Designing a minibinder against a bacterial DUF4252 protein

The target is a bacterial DUF4252 domain-containing protein.

Target sequence: MKKLLNKFILLHLLCFVFQSCNDSSIEPEEQFVQIYFKYDFRNELNTFDNTYQKDLILDGVIIVPFWLTAEEQNKIIKKANDVNFFSMPDTFNYSSDDSIAIVIDPNPGEQVLRIKFNGKDKTTIWIFYISQNDPQLNALIELRKNIISITESKPEYKRLPPANGGNL

Starting binder sequence: GKEPIRISIFYKRDEVTLAQAEAVAEATYQALKAMDPTITPTNSFNEELPGGKSVYVLDLEKDV

Predicted starting complex, target first:
């Protein structure tokens, strides 16, 4: 009886603490839009694990705790829906015909974007590619720009070391 | 140090001009440079290949 009553009280306290902790600015907000986004060489936004990895070039990488606000998540999913991200190809072809082919060696620019939202879970992979008349790729690039702009405007990004292991 | 990167634009000469191949290479370079501003060009050349094809090469380097 005393052990059961203590468990009941602990459960109620856990519920109150859990609700109160949802108001804390130092704890991760709920990520109802989950994003894995590898861009440039070694930059990585990962809200499945609530991390951001910044490529510091010569200084390696730094990995920090990182998450999106509800407003930021809403902006990203709105853009993803506007460009029909969930209907895009799994991969984008570099060459649309046989007359021209681009080879980059080594290719630092494989990009990965995964978005999970409301039961949809889509991953798109493209290799950094220019001037194809592909409306879906152009739309994907606009989504990429939107996510980068939101991510890199945040104070927690801006206080990271500059990507200047080299001459920037 | 420096890490080399090679852009190779393979093209059919009767469908694509050298100037078009050069423009594709330049656009590719500018996109890489946007990701890593230490990227700079080091060399370029064009070479004719069998079968009416050519390759335009743009060599780059980046800091590592």
């Amino acid at each position: 009886m005393k052990k059961l009553l203590n468990k009941f009280i602990l459960l109620h306290l856990l519920c109150f603490v859990f609700q109160s902790c949802n108001d804390s600015s130092i704890e991760p907000e709920e990520q109802f839009v989950q994003i894995y986004f590898k861009y440039d060489f070694r930059n990585e936004l990962n809200t499945f694990d609530n991390t951001y990895q910044k490529d510091l070039i010569l200084d390696g990488v730094i990995i920090v705790p990182f998450w999106l606000t509800a407003e930021e998540q809403n902006k990203i999913i709105k853009k993803a829906n506007d460009v029909n991200f969930f209907s895009m190809p799994d991969t984008f072809n570099y060459s649309s015909d046989d007359s021209i082919a681009i080879v980059i060696d080594p290719n630092p620019g494989e990009q990965v974007l995964r978005i999970k939202f409301n039961g949809k879970d889509k991953t798109t992979i493209w290799i950094f590619y220019i001037s194809q008349n592909d409306p879906q790729l152009n739309a994907l690039i606009e989504l990429r720009k939107n996510i980068i702009s939101i991510t890199e405007s945040k104070p927690e990004y801006k206080r990271l070391p500059p990507a200047n292991g080299g001459n920037l | 140090g420096k890490e080399p990167i090679r852009i190779s634009i393979f093209y059919k000469r009767d469908e694509v001009t050298l100037a078009q191949a050069e423009a594709v290479a330049e656009a590719t370079y500018q996109a890489l440079k946007a990701m890593d501003p230490t990227i700079t060009p080091t060399n370029s050349f064009n070479e004719e290949l069998p079968g009416g094809k050519s390759v335009y090469v743009l060599d780059l380097e980046k800091d590592v």

Every structure and every outcome described here is a computational prediction, not a measurement.

The first variant is F10L+D63E. Binder F10, on the first strand, makes a backbone hydrogen bond with target A101 and rests against target V103, while D63, on the third strand, grazes target L58. The modelled interaction is essentially unchanged. L10 keeps the backbone bond but loses the packing, and E63 settles against target L58, so a loss and a gain may cancel. The starting binder remains the parent sequence.

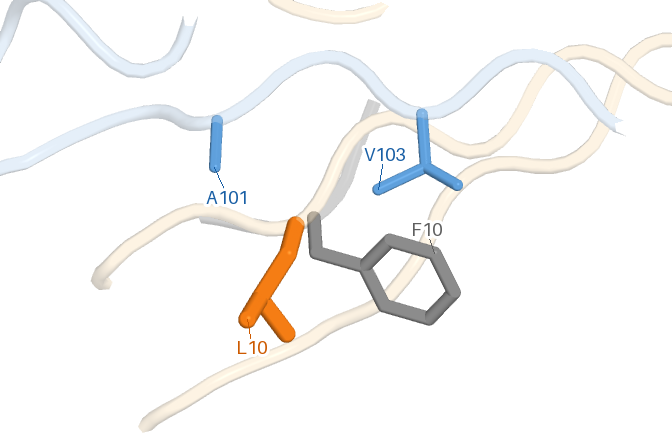
F10L beside target A101 and V103, with the old side chain in gray, the new one in orange and target residues in blue. These views use one predicted model apiece and draw its polar contacts as dashes; the text follows the consensus of the predictions, so the two can differ.

E3R+V16K changes a first-strand glutamate that only brushes target P106 and a loop valine lying against target S99 and I100. The modelled interaction gets stronger. R3 packs against target F41 and I57 and forms a salt bridge with D55, while K16 keeps the valine's contacts and adds a salt bridge to target D97. The pose shifts, bringing binder A34 and M35 into hydrogen bonds with target K145 and R144. Pairing long, positive side chains with the aspartates probably helps, though their contributions cannot be separated. Both replacements enter the parent sequence.

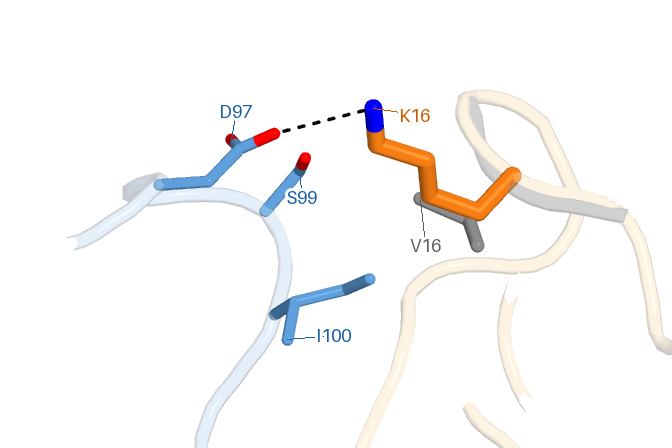
V16K with target D97, S99 and I100, the old binder superimposed on the new pose.

K16R+M35L alters the lysine paired with target D97 and a helix methionine that touches target F128, I141 and R144. This time the modelled interaction weakens. R16 retains the salt bridge and hydrogen-bonds to target S99 but leaves I100, and L35 loses both packing and hydrogen bonding with target R144. Either loss could be responsible, and neither replacement is kept.

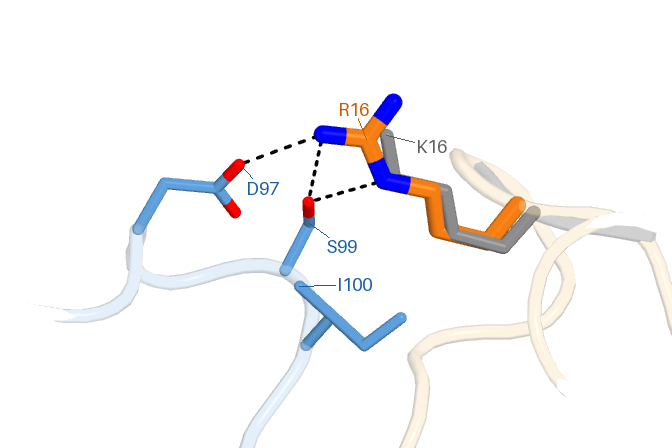
K16R beside target D97, S99 and I100.

F10M changes only the ring that lies against target V103. The modelled interaction is weaker, so F10 stays. Like leucine, methionine preserves the backbone bond to target A101 without the V103 packing, and here binder R3 also loses its salt bridge. The ring seems useful, and D63E may have masked its loss earlier.

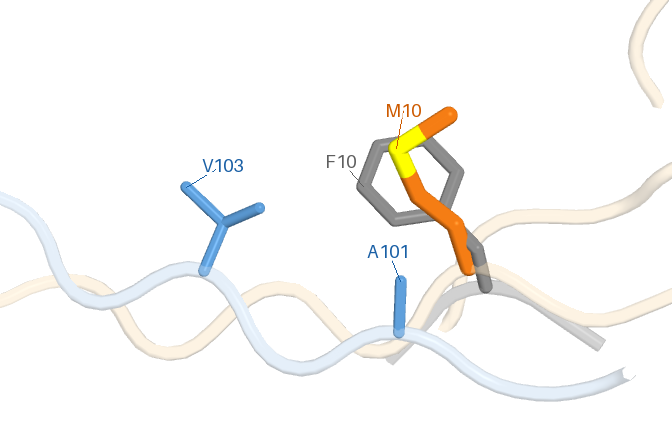
F10M beside target A101 and V103.

In S8T+K16L, the original residues are a strand serine whose backbone pairs with target V103 and the lysine that meets target D97, S99 and I100. The modelled interaction becomes much weaker, and the binder can no longer be placed reliably. Leucine cannot form the salt bridge, which is a plausible cause, but the threonine may contribute too. The variant is dropped.

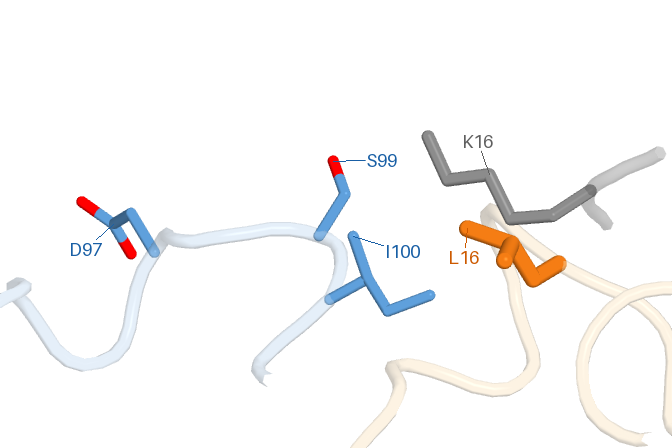
K16L with target D97, S99 and I100.

K2D+A27V replaces a lysine that skims target G165 and G166 and a helix alanine with no lasting target contact. The result is a weaker modelled interaction, and the parent sequence stands. D2 has no stable partner, and V27 just reaches target S131. These marginal contacts do not explain the decline.

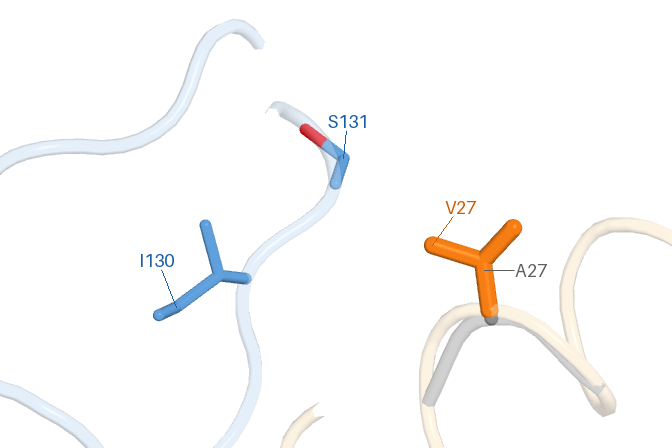
A27V near target I130 and S131.

L32F changes a helix leucine that leans on target F128. The modelled interaction strengthens. F32 reaches across target I104, P108, F128 and Y129, and binder I7 now meets target I104 as well. The broad, nonpolar ring probably fills this hydrophobic patch more completely than leucine does. As a lone replacement, L32F can take the credit, and it is carried forward.

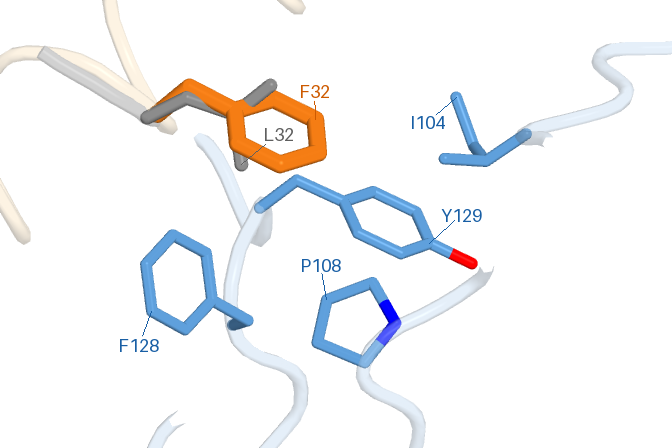
L32F among target I104, P108, F128 and Y129.

S8A+I39M involves the serine paired with target V103 and a loop isoleucine touching target F128. The modelled interaction weakens sharply, and both replacements are discarded. No dependable binding arrangement emerges, so contacts offer no explanation. Alanine could in principle make the same backbone bond as serine, and the cause may lie at either position.

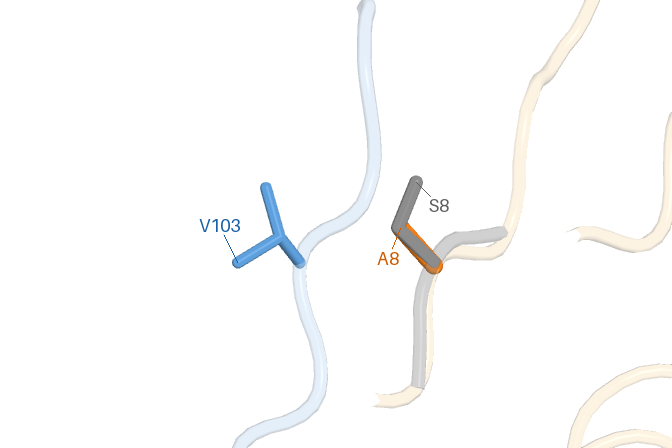
S8A beside target V103, the variant superimposed on the earlier design's pose.

S8F+M35L revisits that serine, again bonded to target V103, along with the methionine against target F128, I141 and R144. The modelled interaction is weaker than that of the parent sequence, which is retained. F8 keeps the backbone bond and adds packing on target V103, so a bulky side chain can fit here. L35 touches the same target residues as methionine but again lacks the backbone hydrogen bond to R144. That recurring loss casts suspicion on M35L without isolating it.

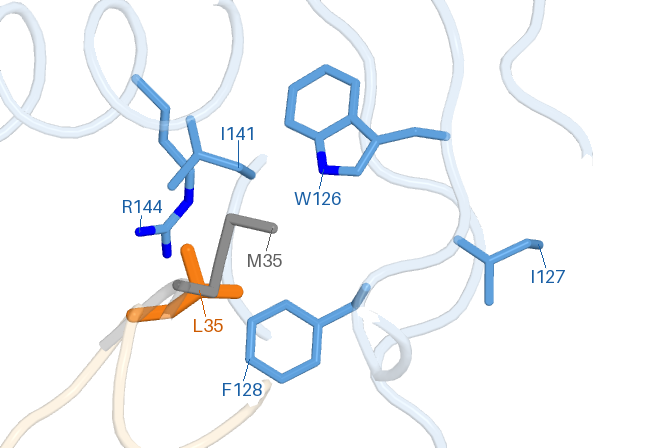
M35L with target W126, I127, F128, I141 and R144.

E15K+F32L reverses the charge of a loop residue touching target S99 and swaps the ring that spans target I104, P108, F128 and Y129. The modelled interaction loses strength. K15 still touches target S99, but L32 reaches only target F128, and binder K62 loses a salt bridge to target D40. Since this undoes L32F, reduced packing is the likeliest cause. Neither replacement is adopted.

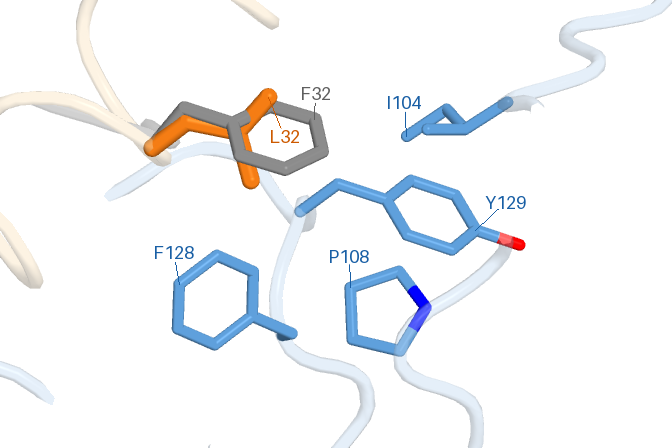
F32L among target I104, P108, F128 and Y129.

I7M+K33H changes a strand isoleucine resting on target I104 and a helix lysine with no persistent target partner. The modelled interaction gets much stronger, and both replacements join the parent sequence. M7 still lies on target I104, H33 makes no steady contact, and binder R3 gains packing on target P106 while escaping the nearby positive charge of target R42. A flexible methionine may fit more comfortably, but these modest changes do not account for so large a gain.

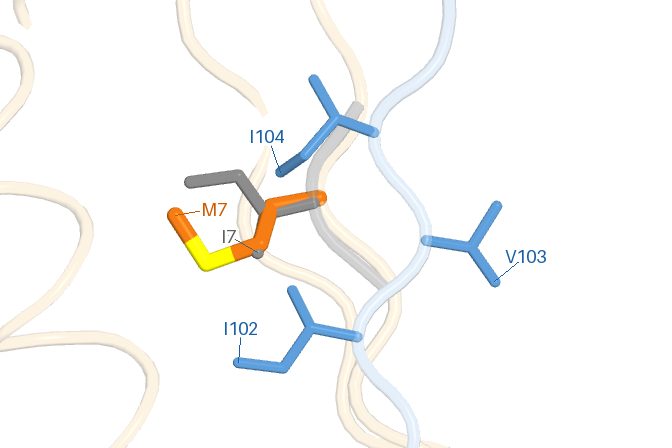
I7M beside target I102, V103 and I104.

F32Y+A34V acts on the helix, where F32 now touches target I104, F128 and Y129, and A34 lightly contacts target I141 and K145. A much weaker modelled interaction follows, and the variant is set aside. Yet Y32 keeps the ring's contacts and reaches target P108, while V34 packs against target Q132 and I141 and makes a backbone hydrogen bond to K145. More contact is evidently not enough. A hydroxyl in a nonpolar patch could be costly, as could valine, whose branching close to the backbone suits helices poorly.

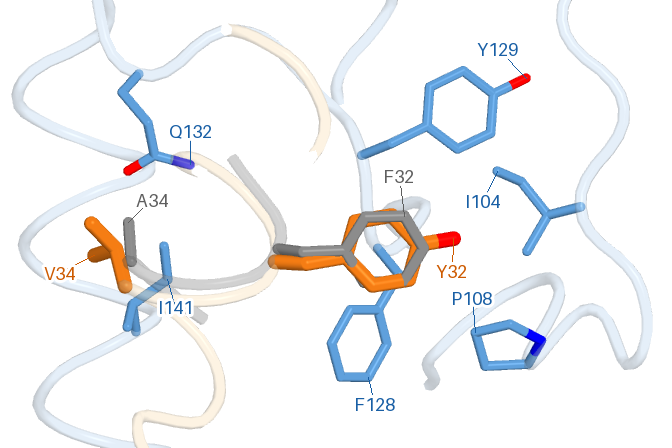
F32Y+A34V with target I104, P108, F128, Y129, Q132 and I141.

V24A+P50A replaces a helix valine packed against target I100 and I102 and a second-strand proline with no regular target contact. The modelled interaction grows stronger, and both alanines are kept. A24 only grazes target I100, A50 remains without a partner, and binder D36 gains contact with target F128, while binder R3 returns near target R42. The contacts give no clear reason for the gain. It may come from the binder's own fold, since alanine favors a helix more than valine does and restores the backbone NH that proline lacks.

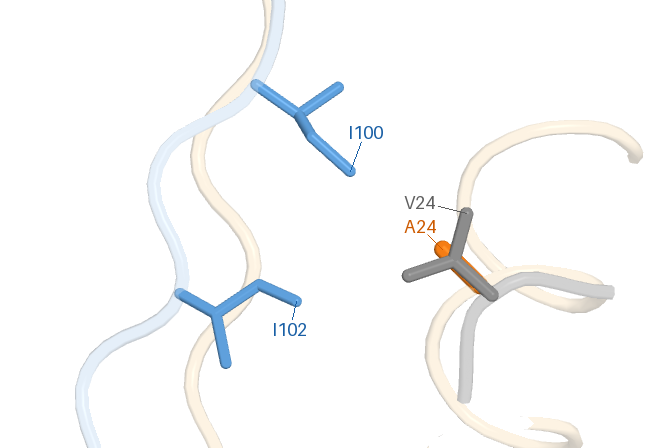
V24A beside target I100 and I102.

In I5V+A34S, the strand isoleucine starts against target F41, and the helix alanine sits at the edge of target I141 and K145. The modelled interaction weakens greatly, leaving the parent sequence as it is. V5 loses target F41 and merely brushes I104, D105 and P106, while S34 holds no contact. Shortening the isoleucine may remove useful packing, and serine may make the helix less stable.

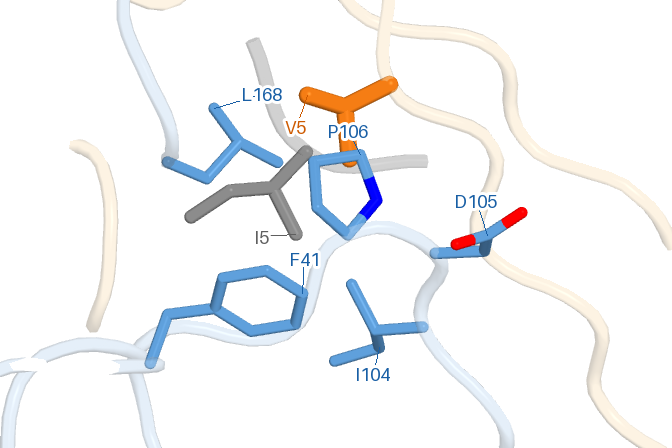
I5V with target F41, I104, D105, P106 and L168.

A34V+M35H changes the same alanine near target I141 and K145, plus the methionine on target F128, I141 and R144. Here the modelled interaction is far weaker, and neither replacement is retained. V34 hardly reaches target K145, and H35 keeps only target I141. Histidine probably cannot stand in for a flexible, nonpolar chain, although every variant that alters A34 also fares poorly.

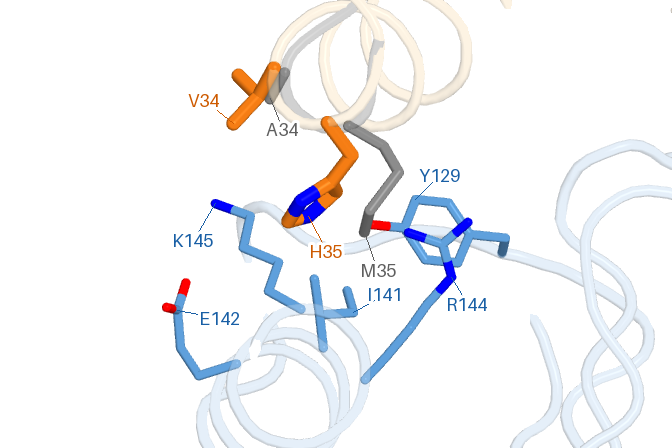
A34V+M35H with target Y129, I141, E142, R144 and K145, the old binder superimposed on the new pose.

K16N+M35L replaces the lysine that bridges to target D97, hydrogen-bonds to S99 and lies on I100, together with the methionine against target F128, I141 and R144. The modelled interaction gets much weaker, with no trustworthy placement of the binder. Asparagine is short and neutral, so loss of the salt bridge may compound the suspected cost of M35L. The variant is not kept.

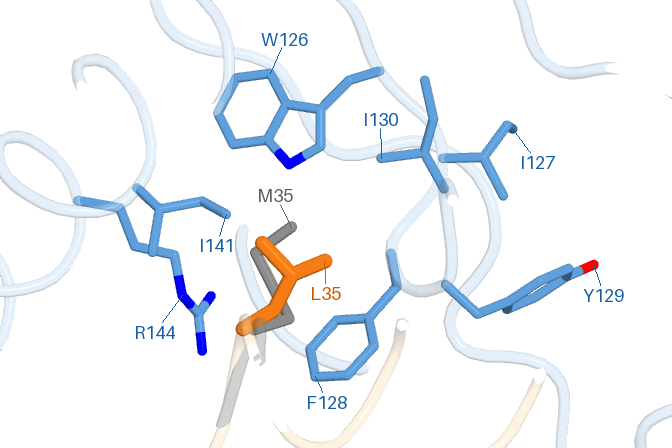
M35L with target W126 through I130, I141 and R144, the variant superimposed on the earlier design's pose.

The best design overall carries E3R+I7M+V16K+V24A+L32F+K33H+P50A. Its interface is predicted with confidence, and its modelled interaction is much stronger than that of the starting binder.

Final binder sequence: GKRPIRMSIFYKRDEKTLAQAEAAAEATYQAFHAMDPTITPTNSFNEELAGGKSVYVLDLEKDV

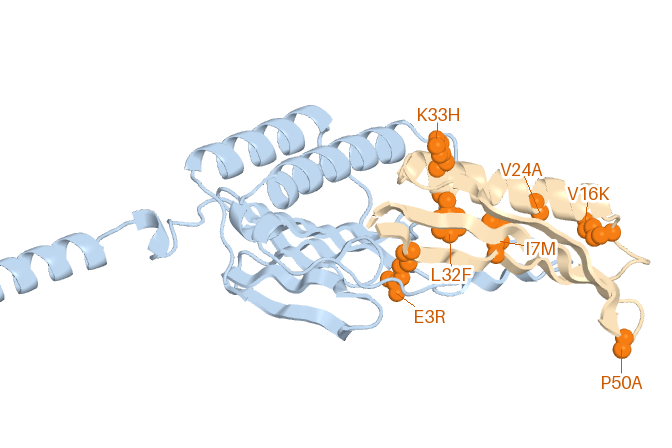
The whole final complex, with the target in pale blue, the binder in pale orange and side chains that differ from the start as orange spheres.

For this target, the predictions favor a binder strand whose backbone at R6, S8 and F10 pairs with target D105, V103 and A101. Nonpolar side chains accompany that pairing, with binder I5, M7, I9 and F10 against target F41, I104, I102 and V103, respectively. On the helix, they favor phenylalanine at 32 for the patch around target F128 and Y129, and methionine at 35 to reach target F128, I141 and R144. Long, positive side chains suit binder positions 3 and 16, where they combine packing with salt bridges to target D55 and D97, and binder K62 similarly pairs with target D40. Binder M7 with H33, and A24 with A50, are supported only as pairs.

The predictions argue against methionine at binder position 10 and, less certainly because the replacements come in pairs, against a neutral residue at 16, a shorter one at 5, tyrosine at 32, and the replacements tried at S8, A34 and M35. They favor keeping the strand pairing, salt bridges and hydrophobic fit together over simply adding contacts.